# Mutating a nanobody against a pathogenicity locus protein

The target was a protein annotated as "Pathogenicity locus", from unclassified Methanomassiliicoccales, or possibly one domain of it.

Target sequence: MLPTMEQDERESALKELRTIPIVGEKVAEPLYMLGIRSVKELIGRSPEDMYGELRTMKGYYVEPCILNQLKVAVSMAAKMK

Starting nanobody, numbered sequentially: QVQLQESGGGLVQPGGSLRLSCAASGSVSSINRMGWYRQTPGNQRELVATINEDGDAYYADSLKGRFTISRENAENTVYLQMNSLKPEDTAIYYCKYVDLSNLYNPRIYWGQGTQVTVSS

Co-folded model of the target and the binder:
Amino acid sequence: MLPTMEQDERESALKELRTIPIVGEKVAEPLYMLGIRSVKELIGRSPEDMYGELRTMKGYYVEPCILNQLKVAVSMAAKMK
Amino acid sequence: QVQLQESGGGLVQPGGSLRLSCAASGSVSSINRMGWYRQTPGNQRELVATINEDGDAYYADSLKGRFTISRENAENTVYLQMNSLKPEDTAIYYCKYVDLSNLYNPRIYWGQGTQVTVSS
């Protein structure tokens, strides 16, 4: 069966997020769960607030290292053009 | 589809209080997260507070305990009690609803916003 429009949107967003240096699947997935759909939407976000929001998601284990990875991801997104 | 209706905004003097409400209706889920974001012209929406169905809350670091989020699950309604309001709290406040019944593809819904203005 062909993917749904929502599944296509998910795959496109994750592909774009992975263009950020240091952002692999393990960081792109939490960003998508936060509602971030593009590199532009990450610019200026607070890594601490994103980490805190992820911690309120039931059924999802947030690895401790994610906070530092979010800090780097925000910094790198701001440098991209 | 989930529809969100915010209310409770308005004009208030510095030091005053307001209570925002957001009621969710339609295809609501039992596993969800609701919260409040705010936006000023020319800036991105910023987190104010979020709360899950069990009442676990997170507040943006910048608020320093002036705001309290709570929810009433029987009515799918979230509240934001805003105390000690300052002019920098002036913004459009948006309700956000996140359907987490499918963690693979969460569905995100936004309200239309309610204006809060803190001015003399």

Every structure and outcome here came from a model's predictions, not from laboratory measurement.

## Step 1: Thr50→Ser

Each step was compared with the reference, the best design so far. Initially that was the starting nanobody, which the model could not place reliably, so Thr50 in CDR2 had no known partners. Serine scored about the same and left the placement uncertain. Threonine stayed.

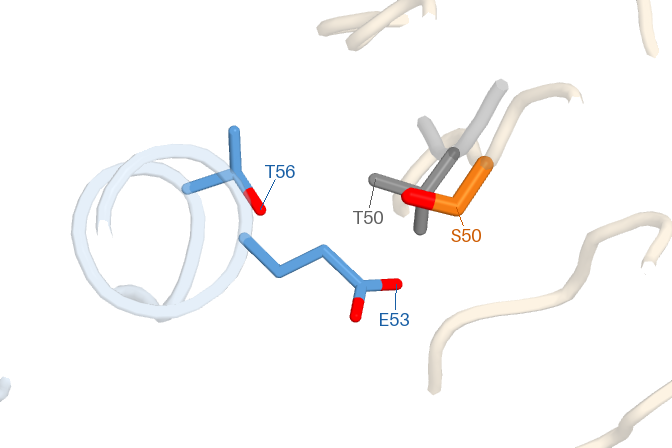
Thr50→Ser beside target Glu53 and Thr56, with the old side chain in gray, the new one in orange and target residues in blue. These views use one predicted model apiece and draw its polar contacts as dashes; the text follows the consensus of the predictions, so the two can differ.

## Step 2: Asn52→Leu

Asn52, also in CDR2, likewise had no dependable contacts. The calculation disfavored leucine. With neither version docked convincingly, the reason was unclear.

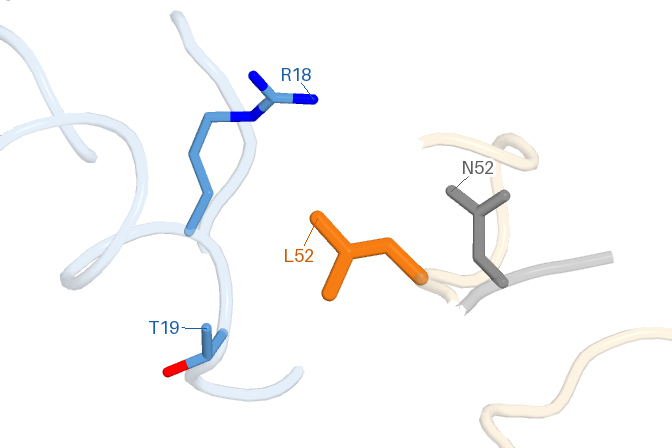
Asn52→Leu near target Arg18 and Thr19, with the old binder laid onto the new pose.

## Step 3: Leu103→Phe

Leu103 sat in CDR3, its partners still undefined. With phenylalanine the modelled interface improved, and this became the reference. A credible pose emerged, with Phe103 against target Met33 and Tyr60. A broad aromatic ring probably suited that methionine and tyrosine surface better than leucine did.

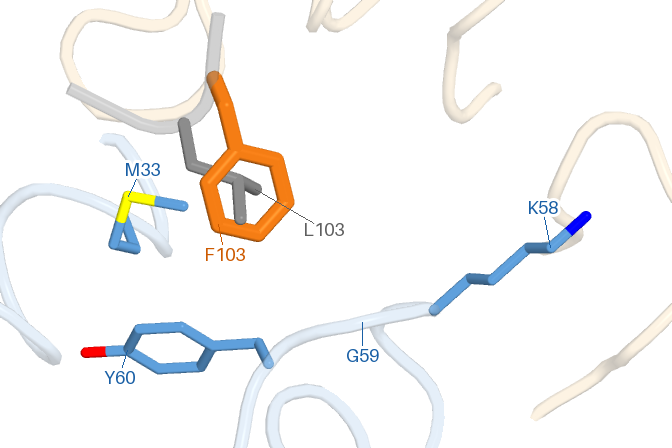
Leu103→Phe with target Met33, Lys58, Gly59 and Tyr60.

## Step 4: Asn105→Gly

In CDR3, Asn105 rested against target Arg10 and Tyr32, hydrogen bonding to the latter. Glycine scored below the reference. It only grazed those residues, and despite new contacts elsewhere, the binder's Phe103 lost its packing. Removing the side chain may have loosened the loop.

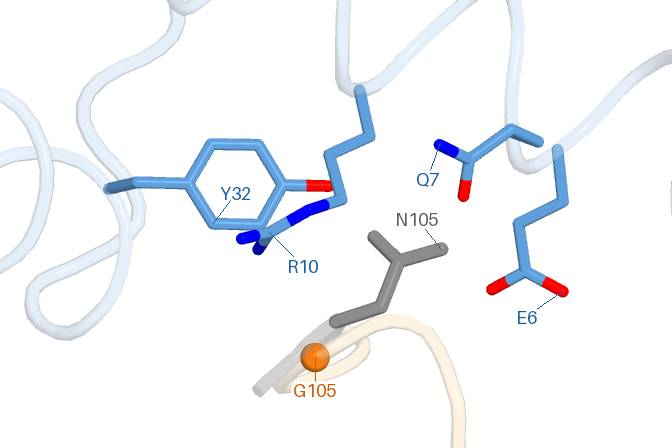
Asn105→Gly with target Glu6, Gln7, Arg10 and Tyr32.

## Step 5: Tyr58→His

Tyr58 in CDR2 lay along a target helix, touching Asp49, Gly52 and Glu53 and hydrogen bonding to Asp49. Histidine was predicted to impair binding. It bonded to the backbone of Asp49 instead and no longer packed on Glu53, suggesting that the smaller ring covered the helix less well.

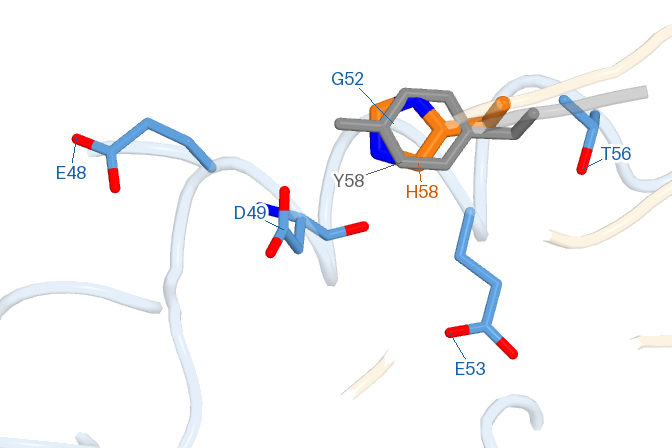
Tyr58→His with target Glu48, Asp49, Gly52, Glu53 and Thr56.

## Step 6: Arg107→Lys

Arg107 in CDR3 formed a salt bridge with target Glu6. Lysine was predicted to be tolerated, without a clear gain, so arginine remained. Lysine preserved the bridge and packed on Glu6, apparently doing the same job.

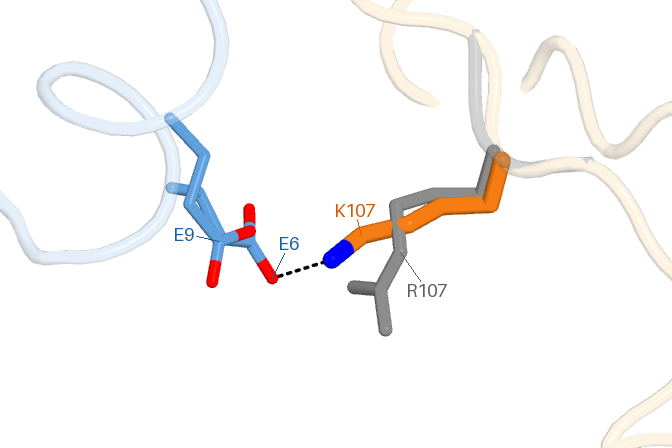
Arg107→Lys with target Glu6 and Glu9.

## Step 7: Tyr104→Met

The ring of Tyr104 in CDR3 leaned on target Glu29 and Tyr60, while its backbone bonded to target Arg10. With methionine the modelled interface deteriorated. The backbone bond survived but the packing did not, probably because a flexible chain could not replace the flat ring.

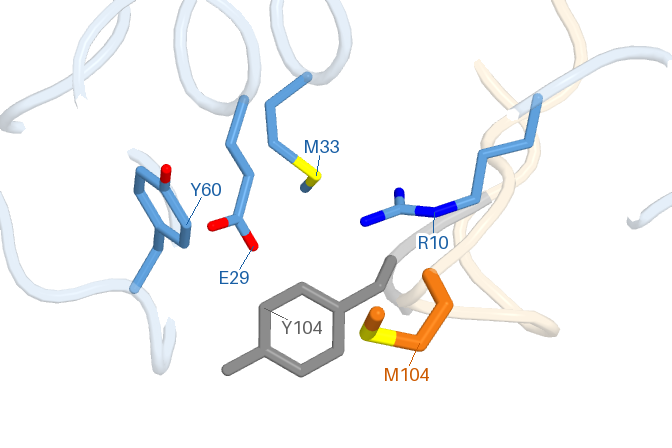
Tyr104→Met with target Arg10, Glu29, Met33 and Tyr60.

## Step 8: Arg107→Ser

This mutation returned to the arginine paired with target Glu6. Serine was disfavored, and the pose became uncertain. Short and uncharged, it could form no salt bridge, which may have removed a useful tether.

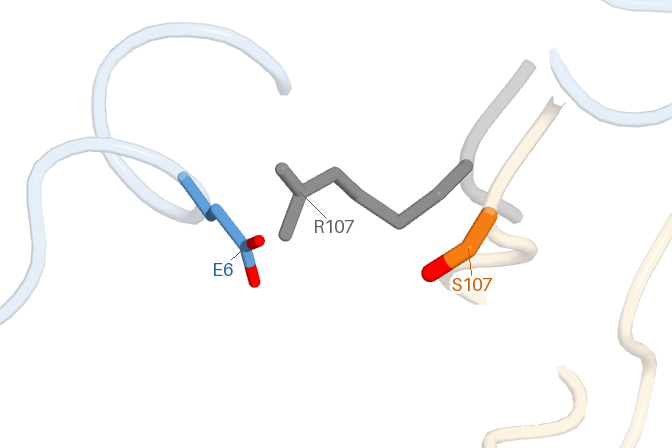
Arg107→Ser with target Glu6.

## Step 9: Pro106→Asp

Pro106 in CDR3 packed against target Tyr32 and Met33, with a backbone hydrogen bond to target Arg37. Aspartate was predicted to be severely damaging. No reliable pose remained to inspect, but a short, negative side chain was plausibly a poor match for that largely nonpolar patch.

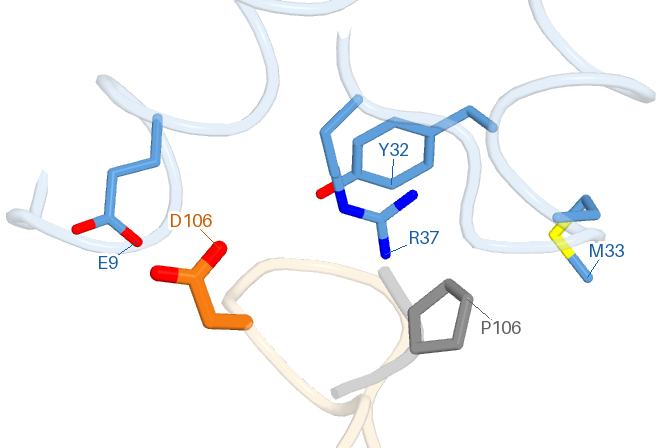
Pro106→Asp laid onto the earlier design's pose, with target Glu9, Tyr32, Met33 and Arg37.

## Step 10: Arg33→Gly

Arg33 in CDR1 packed on target Thr56 and hydrogen bonded to both its side chain and backbone. Glycine scored far above the reference and was carried forward.

Gly33 itself made no consistent contact. However, the binder's Tyr37 and Leu47 now packed on target Glu53, and its Thr50 on target Thr56, while CDR3 gave up some contacts. Arginine's bulk had probably kept this face of the nanobody from settling against the helix, a cost that outweighed its hydrogen bonds.

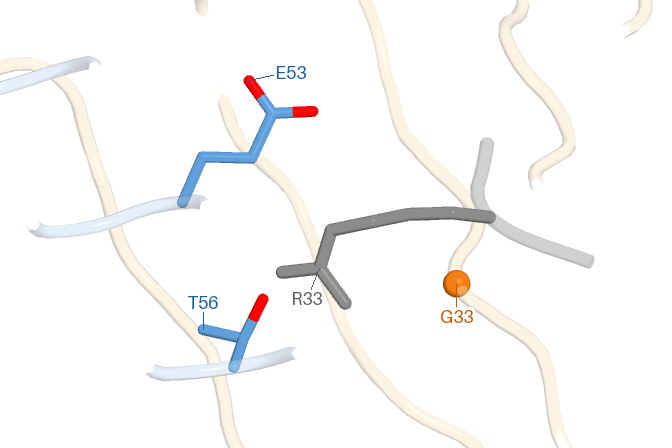
Arg33→Gly with target Glu53 and Thr56.

## Step 11: Ala57→Asn

Ala57 in CDR2 only brushed target Thr56. The calculation disfavored asparagine. Its contact was just as faint, so the contacts did not explain the decline.

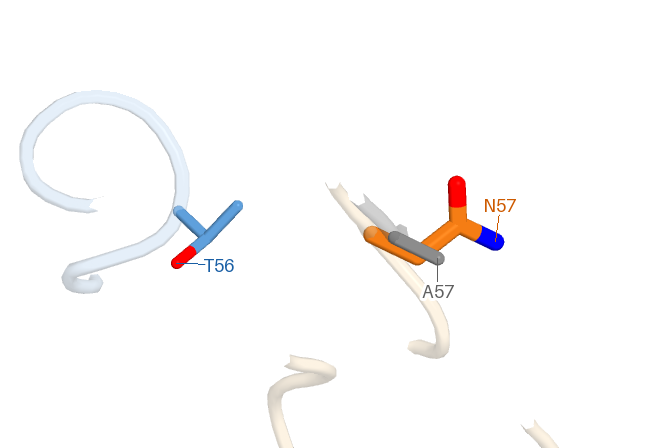
Ala57→Asn with target Thr56.

## Step 12: Ile31→Ala

Ile31 in CDR1 made glancing contact with target Lys58. Alanine left the prediction essentially unchanged and was not kept. It had no stable partner, suggesting that this side chain had contributed little.

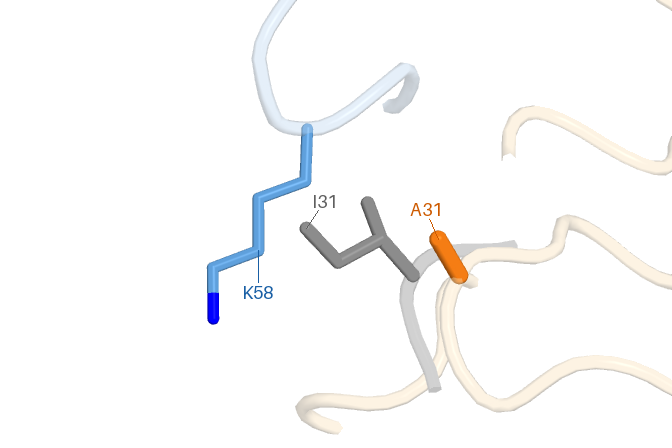
Ile31→Ala with target Lys58.

## Step 13: Pro106→Lys

In the current reference, Pro106 still rested on target Tyr32 and Met33. Lysine was predicted to be advantageous and became part of the reference.

Lys106 packed on target Met33 and Tyr60, and its backbone bonded to target Arg10. With no salt bridge seen, its long hydrocarbon stem may have mattered more than its charge. The binder's Asn32 and Tyr37 also gained hydrogen bonds to the target backbone, while its Phe103 left target Tyr60 and its Leu100 left target Met57.

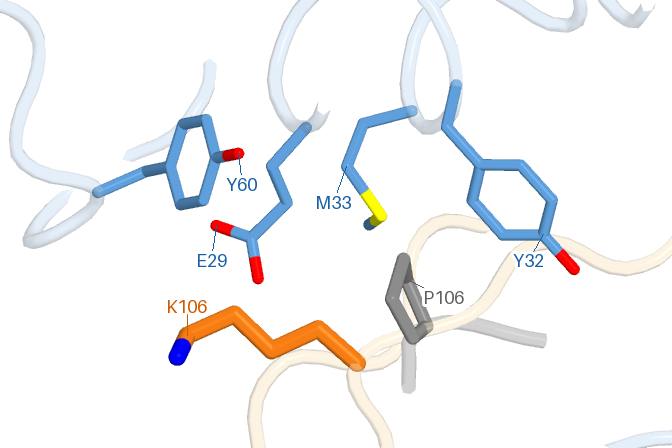
Pro106→Lys with target Glu29, Tyr32, Met33 and Tyr60.

## Step 14: Lys106→Val

Valine next replaced the lysine that spanned target Met33 and Tyr60. The modelled interface deteriorated sharply. Val106 touched only Met33, the bond to target Arg10 vanished, and the binder's Asn32 and Tyr37 lost their new hydrogen bonds. Nonpolar character alone seemed insufficient without lysine's reach.

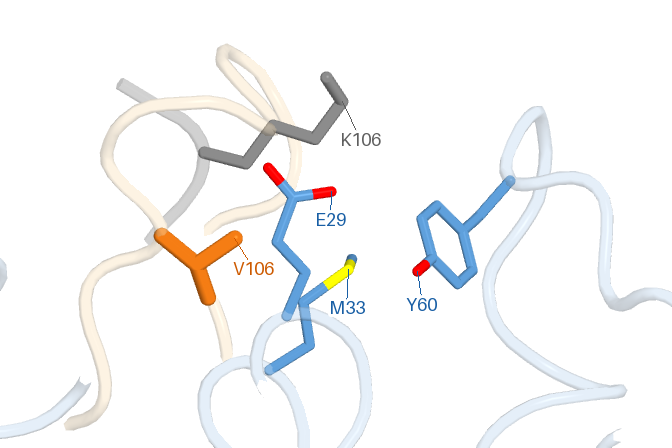
Lys106→Val with target Glu29, Met33 and Tyr60.

## Step 15: Asn105→Tyr

By now Asn105 merely skimmed target Gln7 and Arg10. Tyrosine scored level with the reference, so asparagine stayed. The ring made the same marginal contacts, apparently finding no additional surface to use.

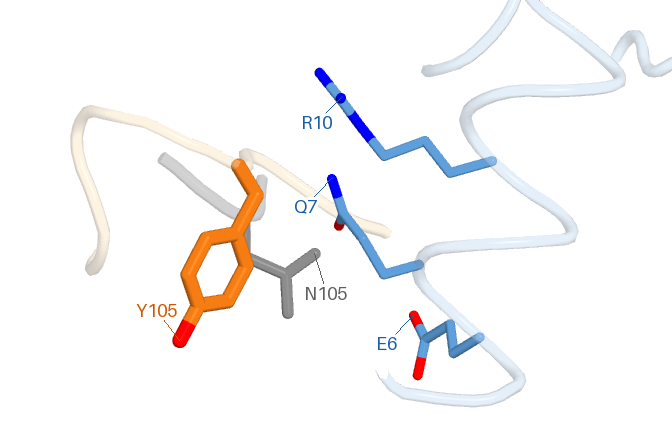
Asn105→Tyr with target Glu6, Gln7 and Arg10.

## Step 16: Gly33→Leu

In this reference, Gly33 made a backbone-to-backbone hydrogen bond with target Thr56. Leucine was predicted to impair binding. It packed on target Thr56 and Met57, but that bond disappeared, as did those from the binder's Asn32 and Tyr37 to the target backbone. As with arginine, a bulky side chain seemed to obstruct close approach.

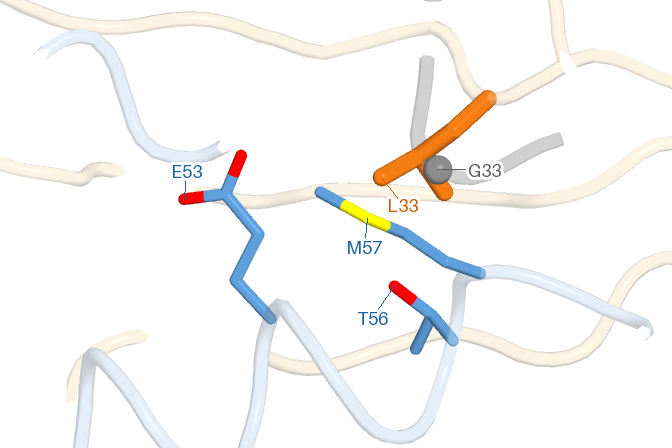
Gly33→Leu with target Glu53, Thr56 and Met57.

## Step 17: Arg107→Asp

This mutation reversed the charge of Arg107, still paired with target Glu6. The calculation was roughly indifferent, and arginine was retained. Asp107 formed a salt bridge with target Arg37 instead, and packed on and hydrogen bonded to target Tyr32. Having target partners of both signs nearby probably let either charge work.

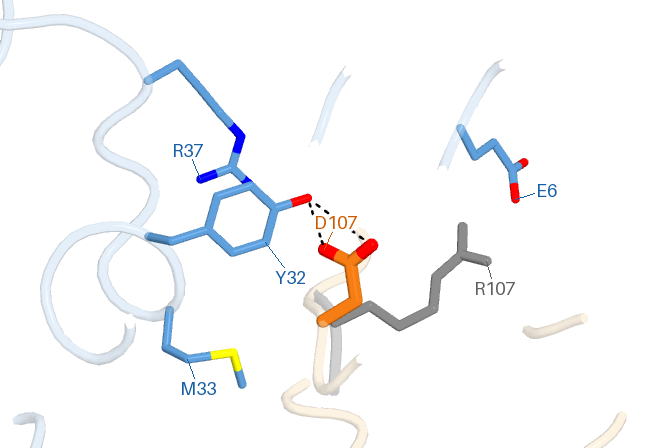
Arg107→Asp with target Glu6, Tyr32, Met33 and Arg37.

## Step 18: Tyr58→Ile

Tyr58 still hydrogen bonded to target Asp49 and packed on Asp49 and Gly52. Isoleucine scored far below the reference. It touched target Gly52 and Thr56 but lost Asp49 entirely. Together with the histidine result, this suggested that both tyrosine's long ring and its polar tip mattered.

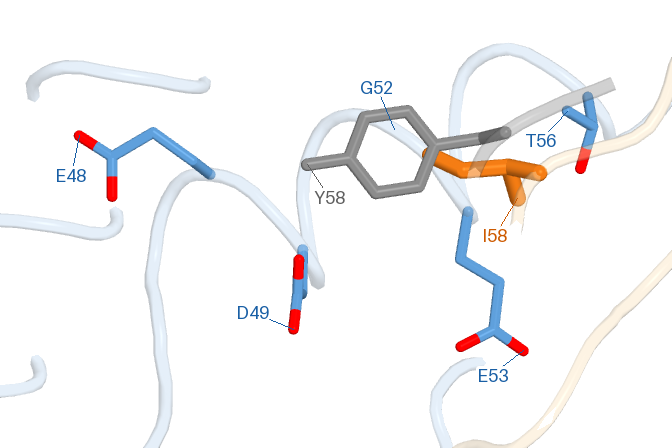
Tyr58→Ile with target Glu48, Asp49, Gly52, Glu53 and Thr56.

## The final design and what this target wants

The best design came from step 13 and combined Leu103→Phe, Arg33→Gly and Pro106→Lys. It scored far above the starting nanobody, with a confidently predicted interface.

Final sequence: QVQLQESGGGLVQPGGSLRLSCAASGSVSSINGMGWYRQTPGNQRELVATINEDGDAYYADSLKGRFTISRENAENTVYLQMNSLKPEDTAIYYCKYVDLSNFYNKRIYWGQGTQVTVSS

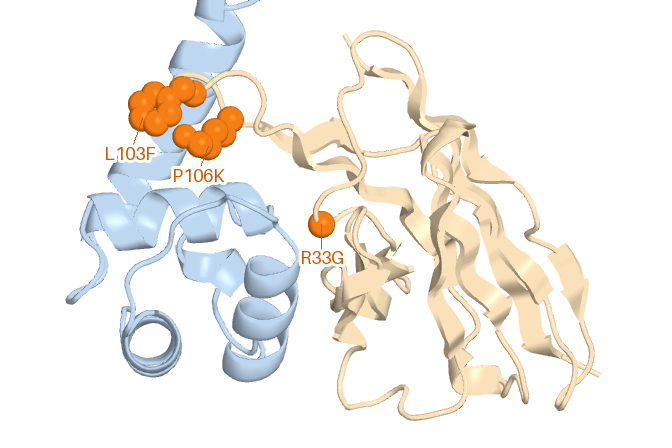
The final complex, with the target in pale blue, the binder in pale orange and side chains that differ from the start as orange spheres.

The predictions favored a close fit along the target helix carrying Asp49, Glu53 and Thr56. That meant glycine at binder position 33, leaving room for a backbone hydrogen bond, and tyrosine at binder position 58 to reach Asp49. The binder's Tyr37, Leu47, Thr50 and Lys96 surrounded target Glu53, while its Glu53 and Asp54 formed salt bridges with target Lys58. Of these supporting residues, only Thr50 was varied, before a pose had emerged.

Around target Met33, Met57 and Tyr60, the models favored nonpolar packing, supplied by the binder's Val98, Leu100, Ile108 and the long stem of Lys106. Aromatic residues were preferred at binder positions 103 and 104 when tested, although neither was among the final contacts. Position 107 accepted either charge, given a salt bridge to target Glu6 or Arg37.

On the binder, the predictions argued against bulk at 33, aspartate or valine at 106, histidine or isoleucine at 58, glycine at 105 and serine at 107, and, for less clear reasons, leucine at 52 and asparagine at 57. They favored side chains that let the whole face settle onto the target, even where that meant giving up a residue's own contacts.